# Fitting a minibinder to the sheet of a DUF4279 protein

The binder covered a beta-sheet face of a DUF4279 domain-containing protein from Acinetobacter rudis, with charged side chains across the middle and an aromatic patch to one side. All structures and binding outcomes here were computed, not measured.

Target: MSFERSNDYLMEIEFCLNQSNELNSQMLLFLNVIEKKYLNSGRCLDITSDVKSFRVSCKGIVDSDNNTIINTFFAAIKDFKTAFVDSVNKGGNVDFSIYLWLLKASDTPQIDFNLERVQLLGEIGANLSFVVYTYDPE

Starting 92-residue minibinder: SKESEELAELIKESLKGIVSIAIIHIKINGSVKVFVPIKYDEEKIEKVKEAMQRIKDSGKYLVDVTVYDPPLDKALISIWALKRSEGSKASS

Here is the predicted structure of the unmutated complex.
């Protein structure tokens, strides 16, 4: 039965950094590493940056593979934890956001954060945001 | 912040007359996230893209626009924007 499959909602995952200092070589390497990981998976990744900020997002996620995609973000973030910790310690902002658009009122997505994920974000001092929309335009 | 509020207002004003609903979030990091749910309408989608491209072309902001085209004749336009740091160059 396919009518309640992952195509019943959209997910966008977003990881942002905005700081006063220029992005250092570790942050730039992070962008290359995460882009390569997604290229190998066949999924589209958008990267936008200037000298002091970046945004990495994965958009159009509508299937059961959501946990794998979140794991890919967390694996890459973990490998560069020190750079993000240093940014926050110097007044930078690091955000991890999940946006969900429920296409039907019956959609019930589940997103789990295990202890390792919660600890990593906490050690960095990153913000975590969940935004759920059920709005159906007429 | 003042800068993010001004950016949110700029996006809101740029969308005026194109779409009836824009859901605006001002993030702690100063970026602005805007969601525009519409019935699928290629002309409106292109007008939103053009409005955001004009903001991007000013050189003052990072702007990213994505259009999701889910089933049931809908479209969701996702906009992210951030005021560029002074002295920054466009990189996308």
């Amino acid at each position: 039965m396919s009518f309640e499959r992952s195509n019943d909602y959209l997910m966008e995952i977003e990881f942002c950094l905005n700081q006063s200092n220029e992005l250092n070589s570790q942050m730039l390497l992070f962008l290359n590493v995460i882009e390569k990981k997604y290229l190998n998976s066949g999924r589209c990744l958008d990267i936008t940056s200037d000298v002091k900020s970046f945004r990495v997002s994965c958009k159009g996620i509508v299937d059961s593979d959501n946990n794998t995609i979140i794991n890919t973000f967390f694996a890459a973030i973990k490998d560069f934890k020190t750079a993000f910790v240093d940014s926050v310690n110097k007044g930078g902002n690091v955000d991890f956001s999940i946006y969900l658009w429920l296409l039907k009122a019956s959609d019930t997505p589940q997103i789990d954060f295990n202890l390792e994920r919660v600890q990593l974000l906490g050690e960095i001092g990153a913000n975590l945001s969940f935004v759920v929309y059920t709005y159906d335009p007429e | 912040s003042k800068e993010s509020e001004e950016l949110a207002e700029l996006i809101k004003e740029s969308l005026k007359g194109i779409v009836s609903i824009a859901i605006i979030h001002i993030k702690i990091n100063g970026s602005v996230k805007v969601f525009v749910p519409i019935k699928y309408d290629e002309e409106k989608i292109e007008k939103v893209k053009e409005a955001m491209q004009r903001i991007k072309d000013s050189g003052k902001y990072l702007v990213d626009v994505t259009v999701y085209d889910p089933p049931l004749d809908k479209a969701l336009i996702s906009i992210w924007a951030l005021k560029r740091s002074e002295g920054s160059k466009a990189s996308s």

Each step modified the working design, meaning the best so far. Residues belong to the binder unless labelled as the target's.

## Around the aromatic patch

Step 1 combined I38V, K39L and S91K. I38 had grazed target P137, K39 had rested against target E138, and S91 had no lasting contact. Incorporating these left predicted affinity about the same, and they were dropped. None of the new residues engaged the target, suggesting the E138 contact mattered little.

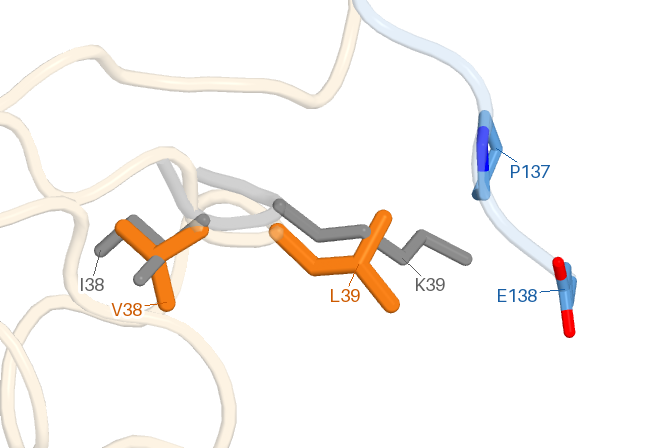
K39L and I38V near target P137 and E138, with old side chains gray, new ones orange and target residues blue. These views use one predicted model apiece and draw its polar contacts as dashes; some don't hold up in repeat predictions, and the text doesn't count them.

Step 2 made K27T, P37I and S85Y. K27 had hydrogen-bonded to target S97 and Y99, P37 had met target Y135, and S85 had contacted target D50 and K52. This form was predicted to grip far less tightly and could not be placed reliably. Threonine may be too short for lysine's bonds, though any of the three could be responsible.

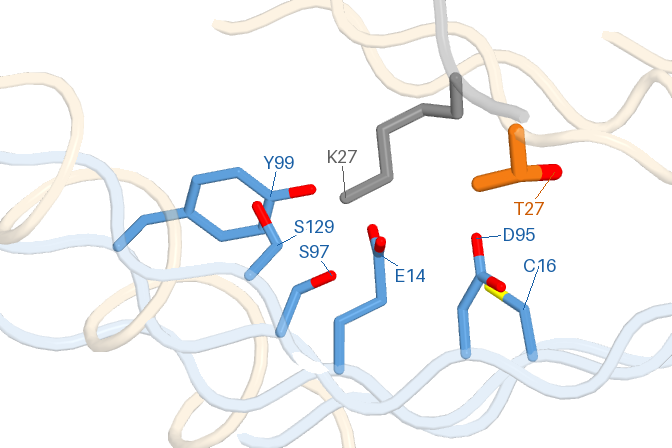
K27T overlaid on the earlier pose, near target D95, S97 and Y99.

Step 3 tried P70L, K74R and S91V. P70 had touched target L10 and L103, K74 had formed a salt bridge with target D136, and S91 was free. In a word, the prediction was better, and by a wide margin, so this became the working design. L70 lay against target L103 and Y135, while R74 bonded to that leucine's backbone and leaned on the same tyrosine. V91 stayed clear, so closer packing around the ring by L70 and R74 probably explained the gain.

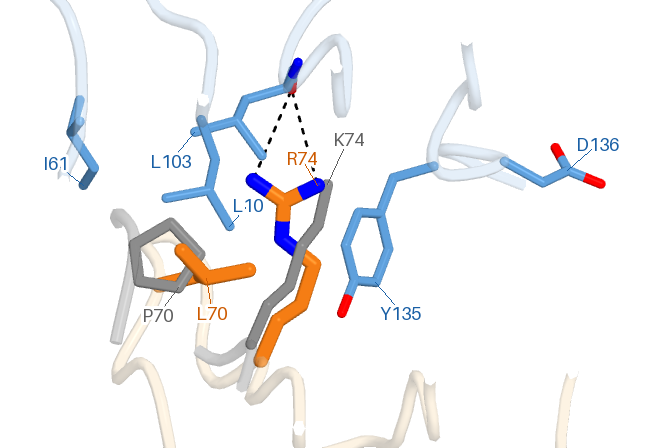
P70L and K74R among target L10, L103, Y135 and D136.

## The flanks of the sheet

Step 4 introduced I38L and L62M. I38 now skimmed target Y135, and L62 sat against target T48, S49 and D50. The result was improved predicted binding, and both were kept. L38 gained a backbone hydrogen bond to target Y135, while M62 retained the same partners. The unbranched beta carbon of L38 may have let its strand settle closer, though neither substitution was tested alone.

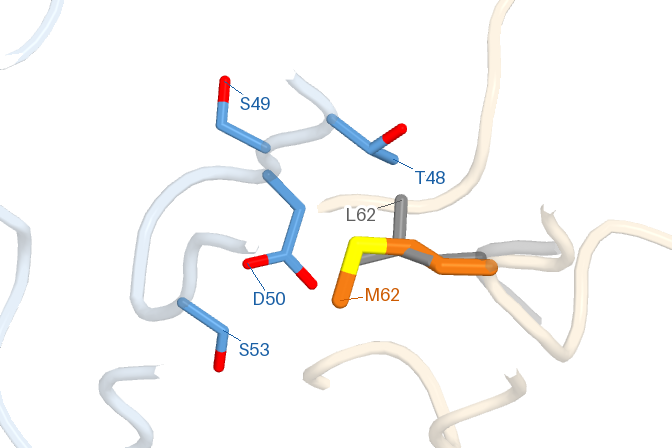
L62M beside target T48, S49 and D50.

Step 5 altered the binder by K12R, D69E and L82K. Of the old residues, only L82 had reached the target, brushing its N18 and S53. The modelled grip stayed about as it was, and the working design stood. K82 rested against target N18 and the others remained unengaged, suggesting some tolerance at these sites.

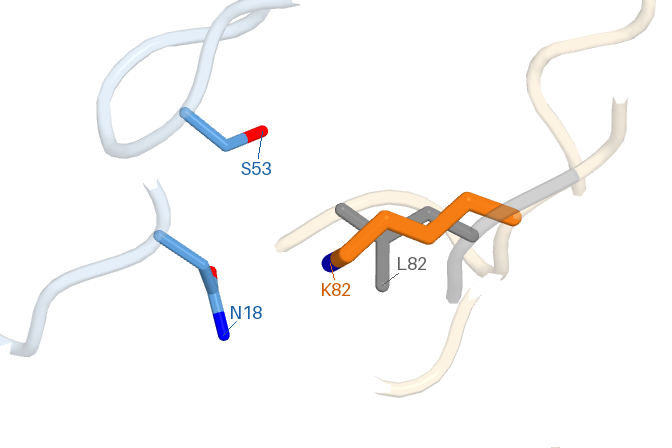
L82K near target N18 and S53.

## The charged middle and its surroundings

Step 6 made K33D, A75Q and L76F. K33 had formed salt bridges with target E12 and E14, the A75 backbone had bonded to target Y135, and L76 had nestled against target W101 and Y135. Incorporating these sharply reduced predicted affinity. The binder shifted, and all three positions lost contact. Aspartate facing glutamates was a plausible cause, as was crowding by phenylalanine.

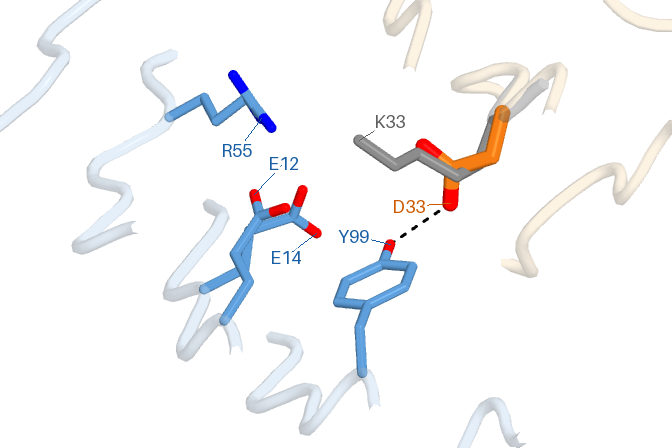
K33D with target E12, E14, R55 and Y99.

Step 7 combined P71I, L82N and S85H. P71 had no stable partner, L82 lightly touched target N18 and S53, and S85 met target K52 and bonded through its backbone to target D50. This form was expected to grip less tightly. Yet I71 reached target N7, N82 hydrogen-bonded to target N18, and H85 added a bond to target D50. These contacts did not explain the decline.

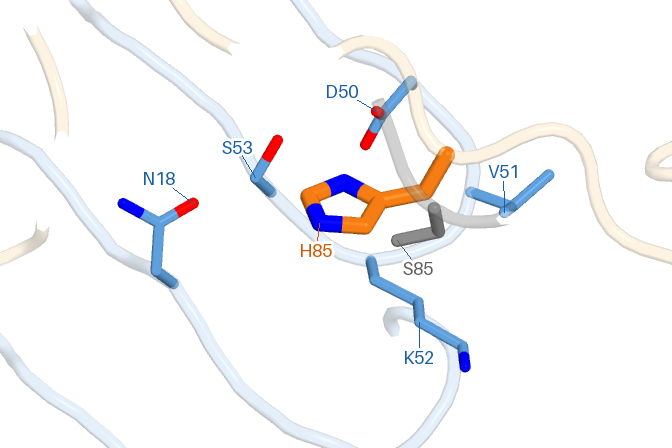
S85H beside target D50, V51 and K52.

Step 8 tried F35M, P71Q and A75E. F35 had sat among target Y99, W101 and Y133, P71 was unengaged, and A75 had its backbone bond to target Y135. I would sum up the prediction as much worse. The binder adopted another pose, with none of the three in contact. Losing a flat ring from the aromatic patch may have contributed, as may the added charge.

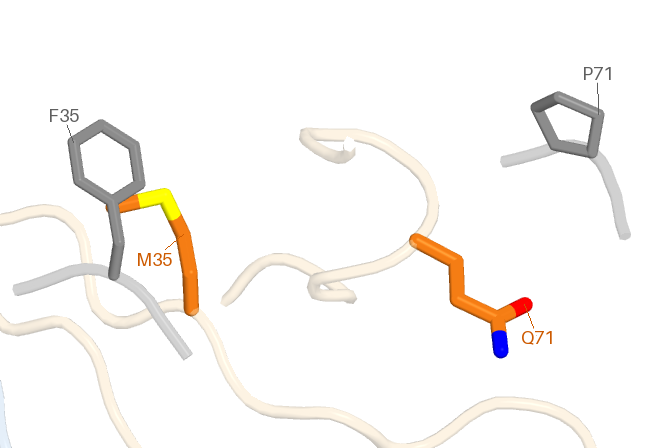
F35M and P71Q, with the earlier binder overlaid on the variant's pose.

Step 9 introduced A75E with L82D, replacing the alanine bonded to target Y135 and the leucine skimming target N18 and S53. What followed was a steep decline in predicted binding. The pose changed again, and neither acid held a contact. Every variant that enlarged A75 fared badly, hinting that a small residue suits it, although it never changed alone.

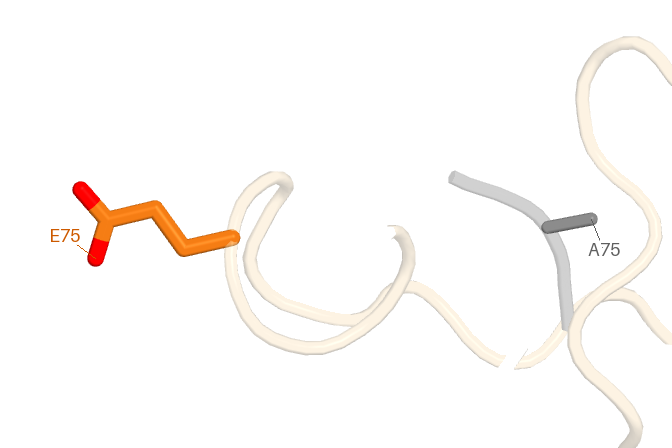
A75E, with the earlier binder superimposed on the variant's pose.

Step 10 altered the binder by I23L and N29Y. I23 had touched target W101 and Y133, while N29 had met target N93 and hydrogen-bonded to target D95 and, through its backbone, N18. The modelled grip loosened. Y29 added contact with target C16 but lost the bond to target D95. L23 no longer reached target W101, and the L38 backbone bond disappeared, so poorer seating on the aromatic patch may have been the cost.

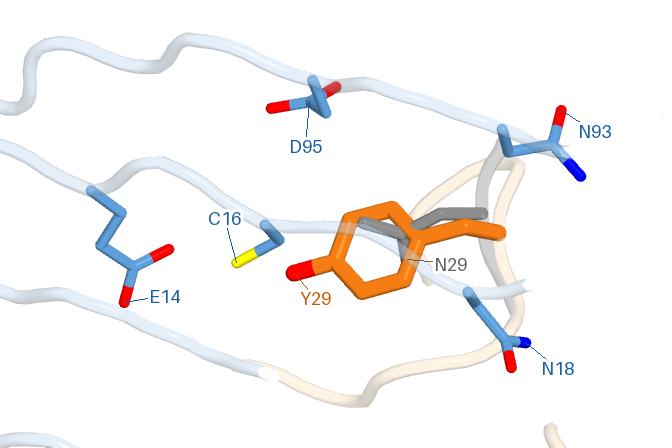
N29Y among target C16, N18, N93 and D95.

Step 11 made K33F, F35Y and P71N. K33 had paired with target E12 and E14, F35 had occupied the aromatic patch, and P71 was free. Incorporating these greatly lowered predicted affinity. Y35 kept the aromatic contacts and N71 grazed the target's N-terminal stretch, but F33 retained only target Y99. The missing salt bridges were the likeliest reason, consistent with step 6.

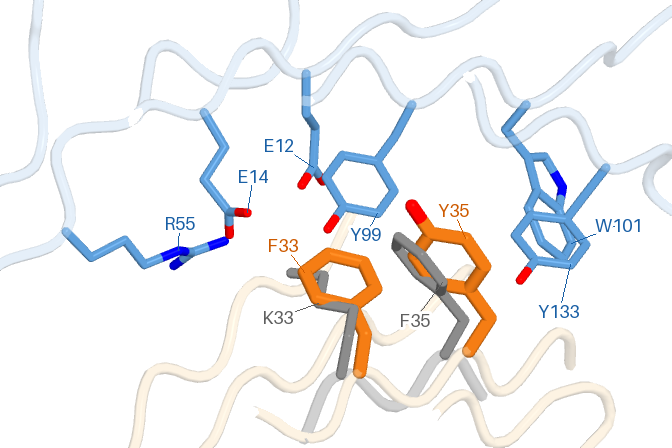
F35Y and K33F with target E12, E14, Y99, W101 and Y133.

## The loops and the aromatic contacts

Step 12 paired I21K with I28V. I21 had brushed target P137, and I28 had rested against target N127. This form was predicted to grip about as tightly and was not kept. K21 found no partner, and V28 only skimmed target N93, D95 and N127, so these loop side chains seemed to contribute little.

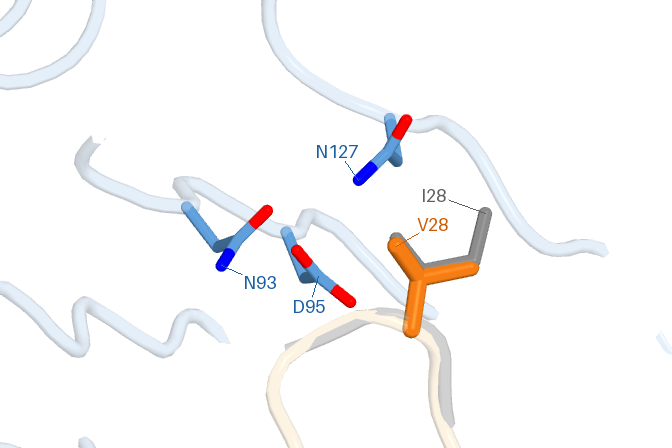
I28V near target N93, D95 and N127.

Step 13 tried F35W, Y68R and L76K. F35 and L76 had shared the aromatic patch, while Y68 had lain against target L10 and K59 and hydrogen-bonded to target E12. The computed verdict was far worse, with no trustworthy placement. Extra bulk at 35, arginine beside target K59, or charge against target W101 could each have interfered.

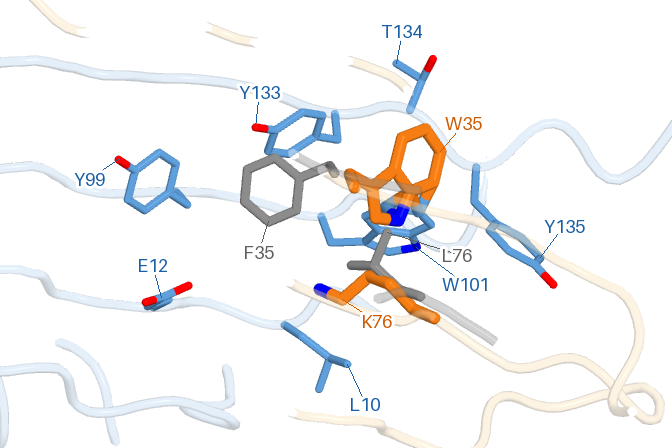
F35W and L76K with target Y99, W101, Y133 and Y135.

Step 14 introduced Y68F and L76K, replacing the tyrosine bonded to target E12 and the leucine against target W101 and Y135. Predicted binding fell steeply. F68 still met target L10 and K59 but lacked the hydroxyl for that bond, and K76 touched only target W101. Both the lost bond and a charge in a greasy site probably hurt.

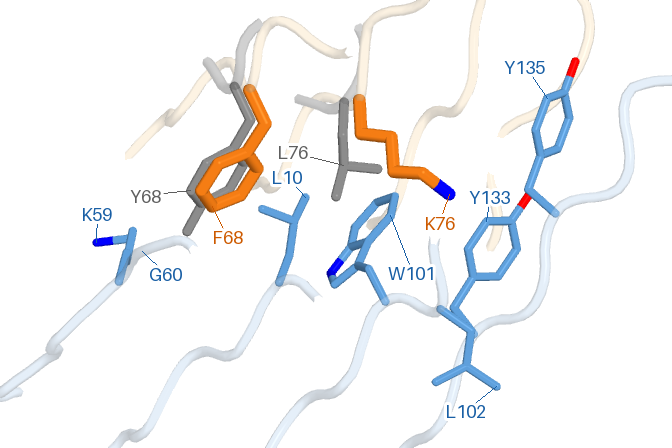
Y68F and L76K with target L10, K59, W101 and Y135.

Step 15 altered the binder by Y68Q and S88H. Y68 had engaged target L10, E12 and K59, and S88 had touched target V51. The expected grip loosened. Q68 kept only target K59, and H88 made no lasting contact. Together with step 14, this suggested that tyrosine's ring and hydroxyl both helped.

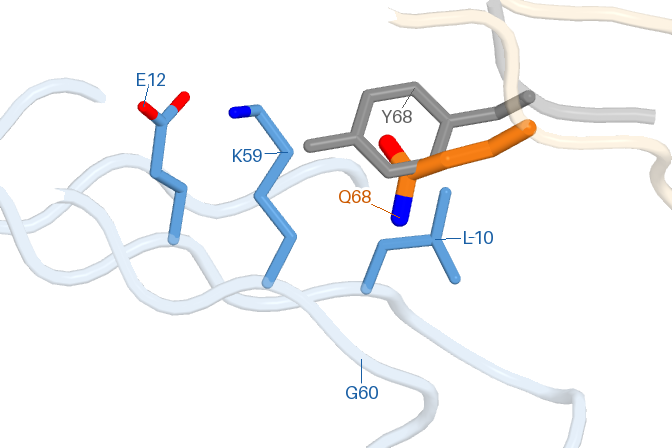
Y68Q among target L10, E12 and K59.

Step 16 combined I21K, N29T and D69E. I21 had grazed target P137, N29 had contacted target N18, N93 and D95, and D69 had no partner. Incorporating these boosted predicted affinity, and all were kept. T29 preserved the backbone bond to target N18 and fitted against target C16 and N93, while K21 brushed target D136 and E69 stayed free. The other two substitutions had appeared in neutral steps, so a compact fit by T29 was the likeliest explanation, though it was not isolated.

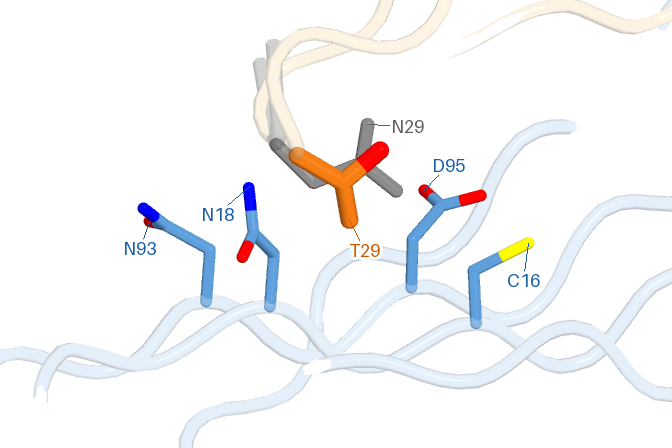
N29T among target C16, N18, N93 and D95.

## The whole interface

The best design came from step 16 and carried I21K, N29T, I38L, L62M, D69E, P70L, K74R and S91V. It had a confidently modelled interface and was predicted to bind far better than the start.

Final sequence: SKESEELAELIKESLKGIVSKAIIHIKITGSVKVFVPLKYDEEKIEKVKEAMQRIKDSGKYMVDVTVYELPLDRALISIWALKRSEGSKAVS

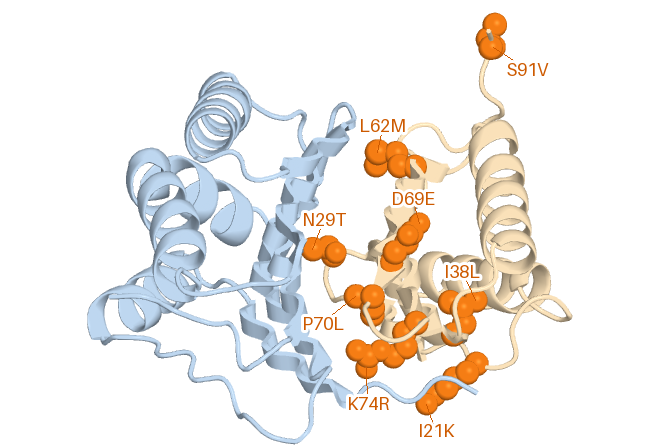
The final complex, with the target pale blue, the binder pale orange and side chains differing from the start as orange spheres.

Most substitutions were tested in groups, so individual preferences remain inferences. The predictions favored covering target Y99, W101, Y133 and Y135 with the hydrophobic set I23, F35, P37 and L76. They also favored leucine at 70 and arginine at 74 around target L103 and Y135, with L38 and a small A75 bonding to that tyrosine's backbone or side chain through their own main chains.

In the middle, they favored lysine at 33 for target E12 and E14, tyrosine at 68 for target L10, E12 and K59, and lysine at 27 for target S97 and Y99. D64 and W80 faced target R55 but were never varied. Toward the edges, the best design placed compact T29 by target C16 and flexible M62 by target T48.

The predictions argued against removing the positive charge at 33, putting charge at 76, enlarging 75, or replacing F35 or Y68. Extra contacts at the rim were not enough by themselves to improve predicted binding.